# Designing a minibinder for a DUF4268 protein

The target is a DUF4268 domain-containing protein from a Chloroflexota bacterium.

Target sequence: MEEVRDAALGALPASLGAPVSRVVFTSLQVHFGDPRLHYEVWPVRKTGRIEVGLHLEGPREWSRAVAGRLAEHGDELRAALGPTYELEDWTASWCRLHTTLPLRPLDAALALEVGAALAGLVRASEPLLRHLNPGPAPSVPRQESGRGWRGR

Starting binder sequence: MDEEEIEELKEEARQALFELAIAMQSGDEDDAFQLYKQVLDIIQQLAEVADSDEAEEAEELFEQVDSDFEVAIESGEFDEDLLEDIYEEVDSV

The two are predicted to dock like this:
């Protein structure tokens, strides 16, 4: 995933700012301030596919409202991303705009391909999201909870 | 919302946490990631359906669990003791 991250972030305009990224198990997550509104790369061995998507992982009303606003710009997104991306209600509360790629052993060529897909999604989506300015997912900020579940 | 839905969500969280522990023991990182997402989604639903006092407890639980997962994943110290503590906190809601 490091090579995928480096390829994607190297392809982004500096005007978007510096994203935050992390690897969670086998998956890469990238966000620009709200971890519940993030981009994700997930290689899924069971399906033989790599999932690349923009995830809306907040409360159901917020997730569906943001997805609905993205859907209002569906022609713009389809023109930028092509026909393989789908905007869907993914779980009970969460939505995503995603596509899949064939899973192969991760070499430099595949890392470049996946990184380019992630960068393309970010370039198409992030300016739109900033223009829409949906606000943070309604939740208590994590920083105020401190480090630990046993701390106070 | 009603207490039956809350108890069903608690049971689903318990099952997902148990399966997450198994996935981690077997080194199945793909299943572990899916179960991690499932646990967070269930806790999110619990926070959305609870009444005012229970909703506040569930929101605090979600924040604590989400923070604990993030720390554990970054440090590589994702273990059974953490999962047992999370289960006990879910059950207390």

Every structure and outcome here is a computed prediction, with no binding measurements behind it.

## Round 1

Binder Glu29, in helix 2, rests against target Phe25 and Thr26. Would you expect p.Glu29Ala to help the binder engage the target?

Prediction: No, engagement seems about the same, and the starting design remains the current lead. Alanine only grazes those residues, suggesting that the longer side chain contributes little.

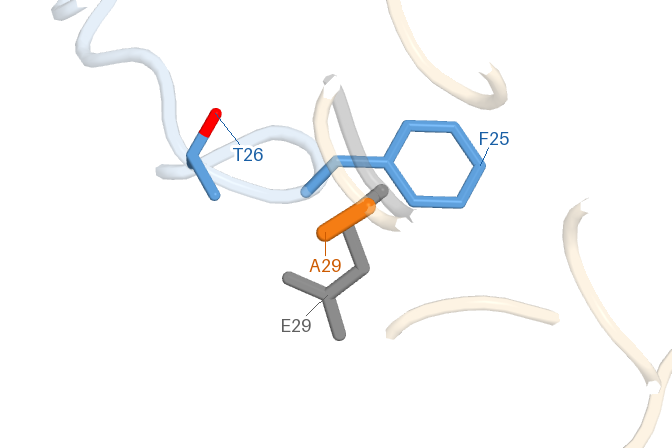
Binder p.Glu29Ala beside target Phe25 and Thr26, with the old side chain gray, the new one orange and target residues blue. Here and below, any dashes link polar atoms that lie close in one sampled model; the text goes by what most predictions agree on, which may be fewer bonds.

## Round 2

Binder Ala32, in helix 2, touches target Phe25, while Val71 in helix 3 has no lasting target contact. Do p.Ala32Tyr and p.Val71Lys improve recognition?

Prediction: No, modelled recognition worsens. No reliable bound arrangement emerges. Tyrosine may be too bulky beside target Phe25, or lysine may disturb the binder's fold.

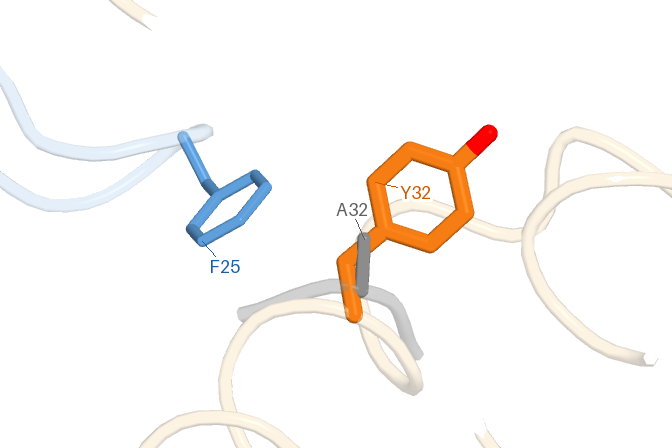
Binder p.Ala32Tyr beside target Phe25.

## Round 3

Neither binder Glu63, in helix 3, nor Glu89, in helix 4, consistently touches the target. How does predicted affinity change with p.Glu63Arg and p.Glu89Asp?

Prediction: It holds roughly steady, and the pair is set aside. Neither replacement makes a lasting contact, which probably explains why even a charge reversal is tolerated.

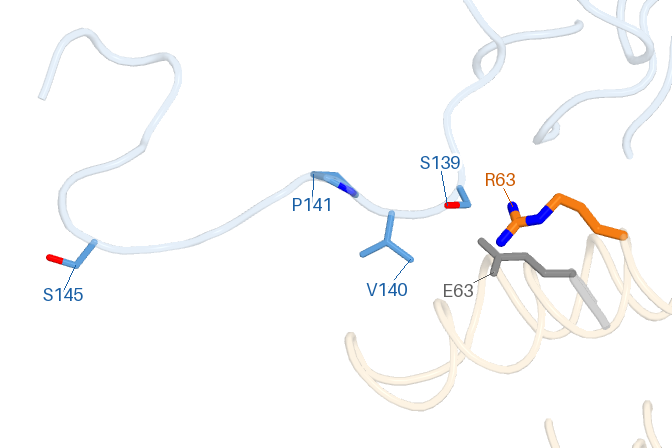
Binder p.Glu63Arg with target Ser139, Val140, Pro141 and Ser145.

## Round 4

Binder Gln45, in helix 2, lies against target Ala92. Would you expect p.Gln45Pro to help engagement?

Prediction: No, it should hinder engagement severely. The binder can no longer be placed with confidence. Proline lacks the backbone hydrogen bond donor that a helix relies on, so it likely distorts this interface helix.

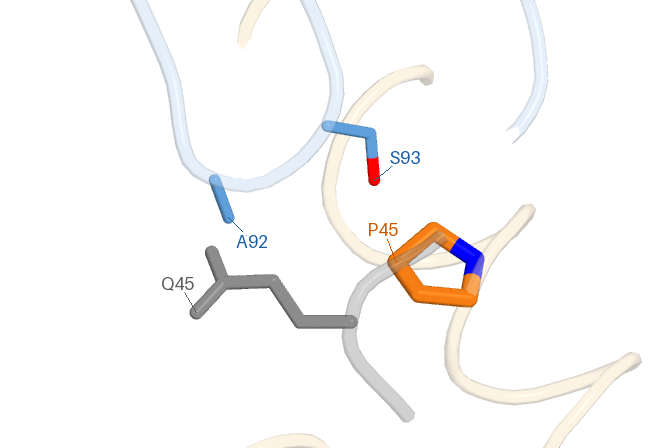
Binder p.Gln45Pro near target Ala92 and Ser93.

## Round 5

Binder Asp30, in helix 2, forms a salt bridge with target Arg45 and hydrogen bonds to its backbone and to Thr26. Binder Ile73, in helix 3, touches target Val24 and Phe25. Do p.Asp30Tyr and p.Ile73Lys improve recognition?

Prediction: No, computed recognition worsens. The new contacts are uncertain. Removing an acid beside arginine could be costly, as could placing a charge against a hydrophobic patch.

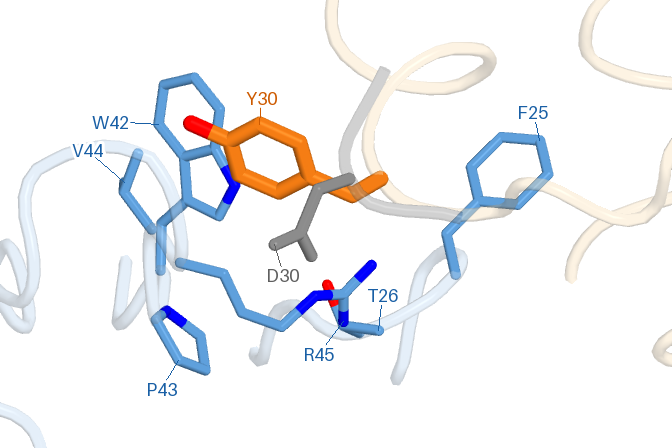
Binder p.Asp30Tyr, overlaid on the earlier pose, near target Thr26, Val44 and Arg45.

## Round 6

Binder Gln44, in helix 2, hydrogen bonds to target Arg36 and touches Gly58 and Pro59. Binder Gln64, in helix 3, has no regular target partner. What happens to predicted affinity with p.Gln44Lys and p.Gln64Glu?

Prediction: It falls, and no dependable pose is found. Lysine cannot accept a hydrogen bond and may repel target Arg36, although its effect is not isolated here.

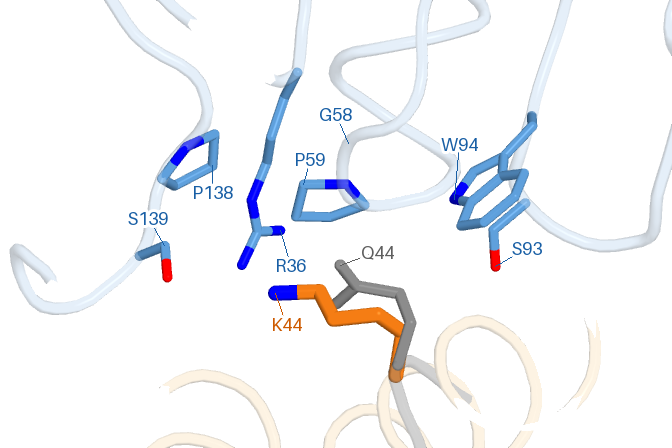
Binder p.Gln44Lys, overlaid on the earlier pose, near target Arg36, Gly58 and Pro59.

## Round 7

Binder Glu48, in helix 2, touches target Pro59 and hydrogen bonds to Ser93 and the Arg60 backbone. Would you expect p.Glu48Asp to help engagement?

Prediction: Yes, it should help, and this variant becomes the current lead. Aspartate keeps those hydrogen bonds and rests against target Arg60, while binder Gln44 gains contact with target Ser93 and Trp94. The shorter acid may let the helix settle closer.

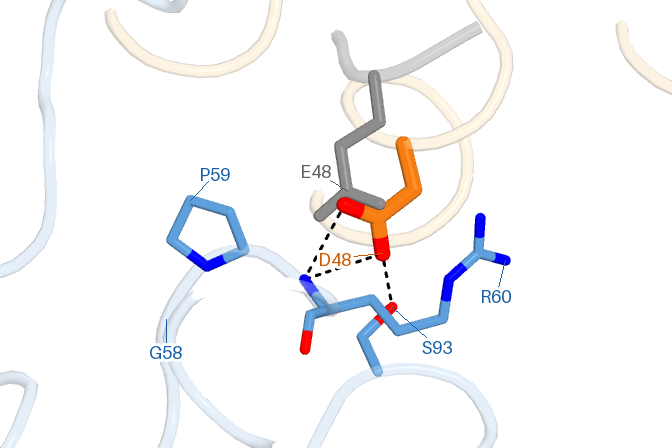
Binder p.Glu48Asp with target Gly58, Pro59, Arg60 and Ser93.

## Round 8

In helix 2, binder Phe33 presses against target Val24, Phe25, Ser27, Glu40 and Trp42, whereas binder Leu35 makes no lasting contact. Do p.Phe33Gly and p.Leu35Tyr improve recognition?

Prediction: Yes, modelled recognition improves, and both join the current lead. Glycine only brushes target Phe25 and Trp42, and tyrosine finds no stable partner. However, binder Lys37 gains contact with target Trp42, and binder Phe78 with target Phe25. Removing the ring may let other residues fit better, but neither substitution can be credited alone.

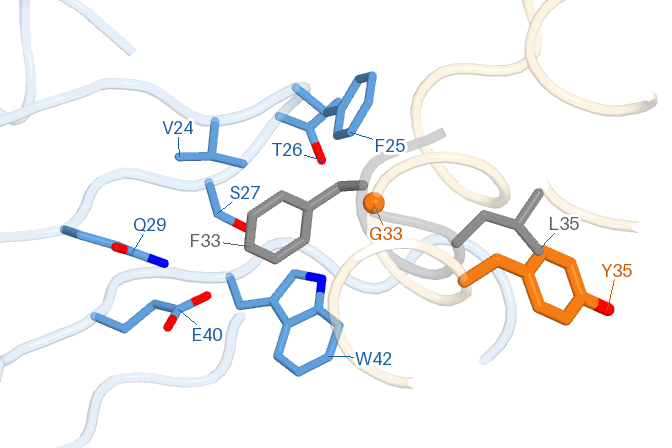
Binder p.Phe33Gly and p.Leu35Tyr with target Val24, Phe25, Glu40 and Trp42.

## Round 9

Binder Asp41, in helix 2, hydrogen bonds to target Thr91 and nestles against it and Trp94. Binder Asp68, in helix 3, lacks a consistent target contact. How does predicted affinity respond to p.Asp41Tyr and p.Asp68Glu?

Prediction: It falls sharply, leaving no trustworthy pose. Tyrosine may crowd the target loop and forfeit the hydrogen bond, though the second substitution could contribute.

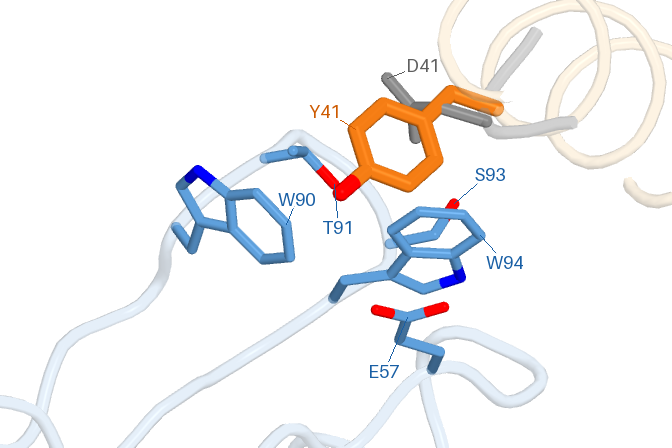
Binder p.Asp41Tyr, overlaid on the earlier pose, near target Trp90, Thr91 and Trp94.

## Round 10

The current lead still has Asp41 bonded to target Thr91 and touching Trp94. Would you expect p.Asp41Trp alone to help engagement?

Prediction: No, it should greatly hinder engagement. Tryptophan touches both target residues, but the hydrogen bond disappears and the binder shifts, with its Ile73 gaining contact with target Val24. Bulk appears to be a poor replacement for a small hydrogen bond acceptor here.

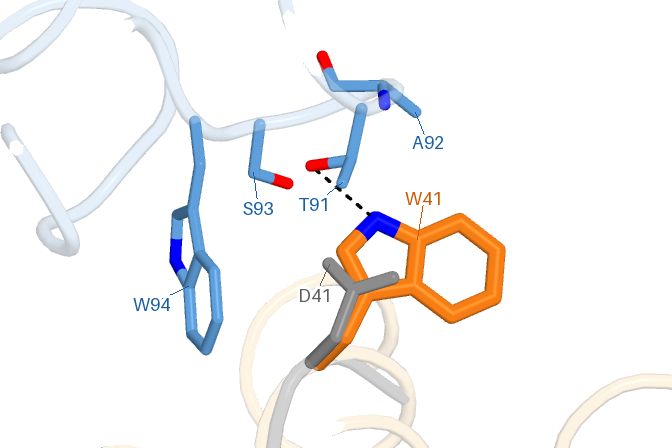
Binder p.Asp41Trp beside target Thr91, Ala92, Ser93 and Trp94.

## Round 11

Binder Ala32 touches target Phe25, binder Glu70 in helix 3 forms a salt bridge with target Arg22, and binder Leu82 in helix 4 has no regular target partner. Do p.Ala32Val, p.Glu70Asp and p.Leu82Arg improve recognition?

Prediction: No, computed recognition becomes far worse. Valine and aspartate preserve the old contacts, and arginine adds none. Yet the binder moves: its Asp30 gains contacts along target Val44 to Lys46, while its Met24 and Phe78 lose target Phe25. That lost packing may matter, but the contacts do not reveal which substitution is responsible.

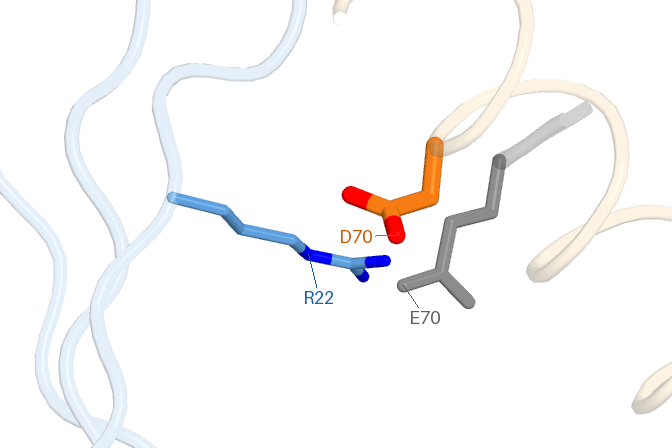
Binder p.Glu70Asp beside target Arg22.

## Round 12

Binder Glu29 grazes target Phe25 and Thr26, binder Asp41 bonds to target Thr91, and binder Glu59 in helix 3 forms a salt bridge with target Arg36. How does predicted affinity change with p.Glu29Asp, p.Asp41Ile and p.Glu59Leu?

Prediction: It drops steeply, and the bound arrangement is uncertain. Isoleucine and leucine cannot supply the hydrogen bond and salt bridge, a plausible cause that fits the other substitutions of binder Asp41.

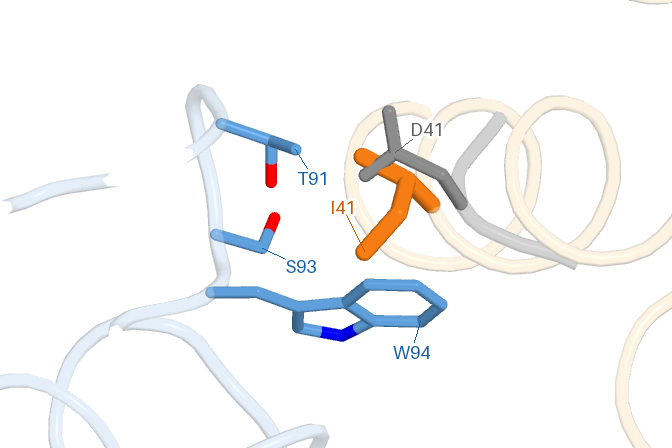
Binder p.Asp41Ile, overlaid on the earlier pose, near target Thr91, Ser93 and Trp94.

## Round 13

In the current lead, Asp30 forms a salt bridge with target Arg45, while binder Ala32 and Ile73 touch target Phe25. Would you expect p.Asp30Glu, p.Ala32Gln and p.Ile73Ser to help engagement?

Prediction: Yes, together they should help, and all are carried forward. Glutamate lies against target Val44 and Arg45 and hydrogen bonds to the Arg45 and Lys46 backbone. Glutamine keeps the contact with target Phe25, while serine touches Val24 and Phe25 and bonds to the latter's backbone. Binder Glu59 also reaches target Ser139. The backbone bonds may explain the gain, though individual contributions are unresolved.

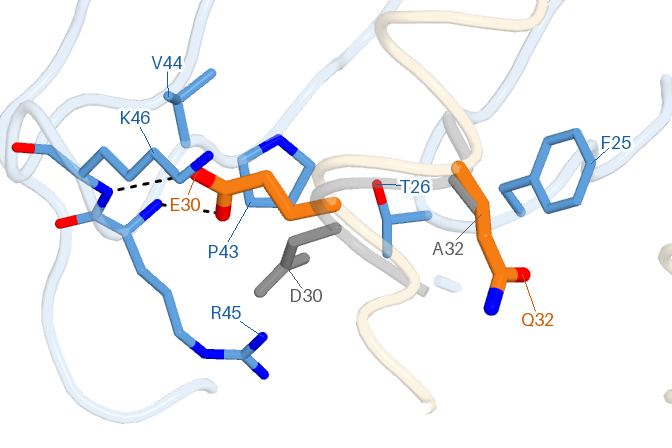
Binder p.Asp30Glu and p.Ala32Gln with target Phe25, Val44, Arg45 and Lys46.

## Round 14

Neither binder Met1, at the chain's start, nor Ser52, in helix 3, holds a lasting target contact. Do p.Met1Gly and p.Ser52Pro improve recognition?

Prediction: Yes, modelled recognition improves, and both enter the current lead. Glycine gains no partner and proline only skims target Arg147, so the contacts do not explain the result.

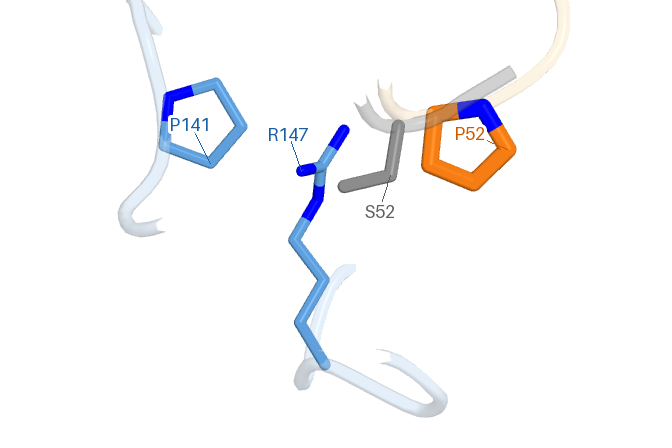
Binder p.Ser52Pro with target Pro141 and Arg147.

## Round 15

Binder Leu40, in helix 2, touches target Trp94. Binder Gln44 bonds to target Arg36 and contacts Gly58, Pro59, Ser93 and Trp94. Binder Glu70 pairs with target Arg22 and touches Val24. What happens to predicted affinity with p.Leu40Val, p.Gln44Ser and p.Glu70Leu?

Prediction: It falls sharply, so the current lead stands. Valine still touches target Trp94, and serine bonds to that residue but loses glutamine's other partners. Leucine meets target Arg22 without a salt bridge. Binder Lys37 gains contact with target Trp94, but binder Phe62 loses it, and binder Tyr36 loses its bond to target Arg22. The combined losses probably outweigh the gains.

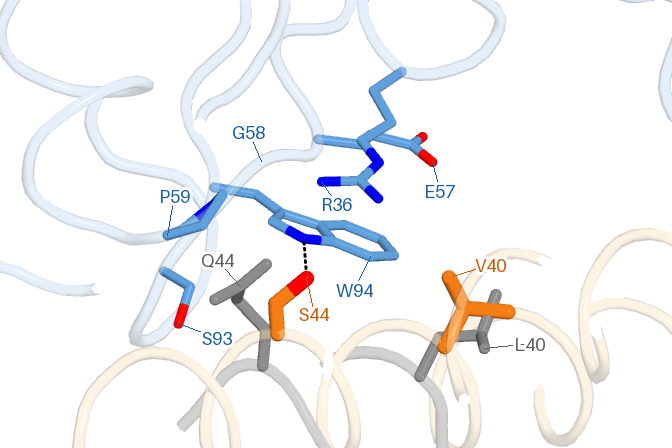
Binder p.Gln44Ser and p.Leu40Val with target Arg36, Pro59, Ser93 and Trp94.

## What this target wants

The best design overall comes from round 14 and is predicted to bind far better than the start, with a confidently modelled interface. It carries p.Met1Gly, p.Asp30Glu, p.Ala32Gln, p.Phe33Gly, p.Leu35Tyr, p.Glu48Asp, p.Ser52Pro and p.Ile73Ser.

Final binder sequence: GDEEEIEELKEEARQALFELAIAMQSGDEEDQGQYYKQVLDIIQQLADVADPDEAEEAEELFEQVDSDFEVASESGEFDEDLLEDIYEEVDSV

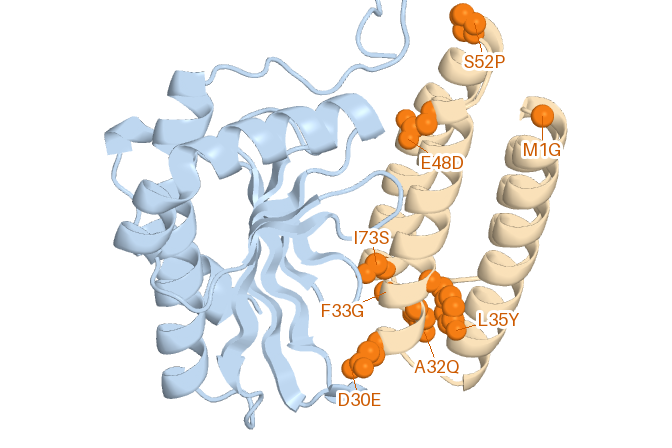
The final complex, with the target pale blue, the binder pale orange and side chains that differ from the start as orange spheres.

The predictions favor an interface built on binder helix 2. The clearest evidence supports short acids at binder positions 41 and 48, the first bonding to target Thr91 and the second to Ser93 and the Arg60 backbone. The favored design also places binder Gln44 against target Arg36, binder Leu40 on target Trp94, and binder Lys37 between target Glu40 and Glu57. Acids at binder positions 30 and 31 meet target Arg45 and Lys46, while binder Gln32 and Tyr36 cover target Phe25. Binder position 33 does not appear to need a ring.

On binder helix 3, the models favor acids at position 59, facing target Arg36, and at 66 and 70, facing target Arg22, with a small hydrogen bonding residue at 73 beside target Phe25. These preferences rest on contacts and grouped substitutions, so they are less certain.

The predictions argue against proline at binder position 45 and bulky or hydrophobic residues at 41. More tentatively, they disfavor tyrosine at 30 or 32, lysine at 44 or 73, and leucine in place of the acids at 59 or 70.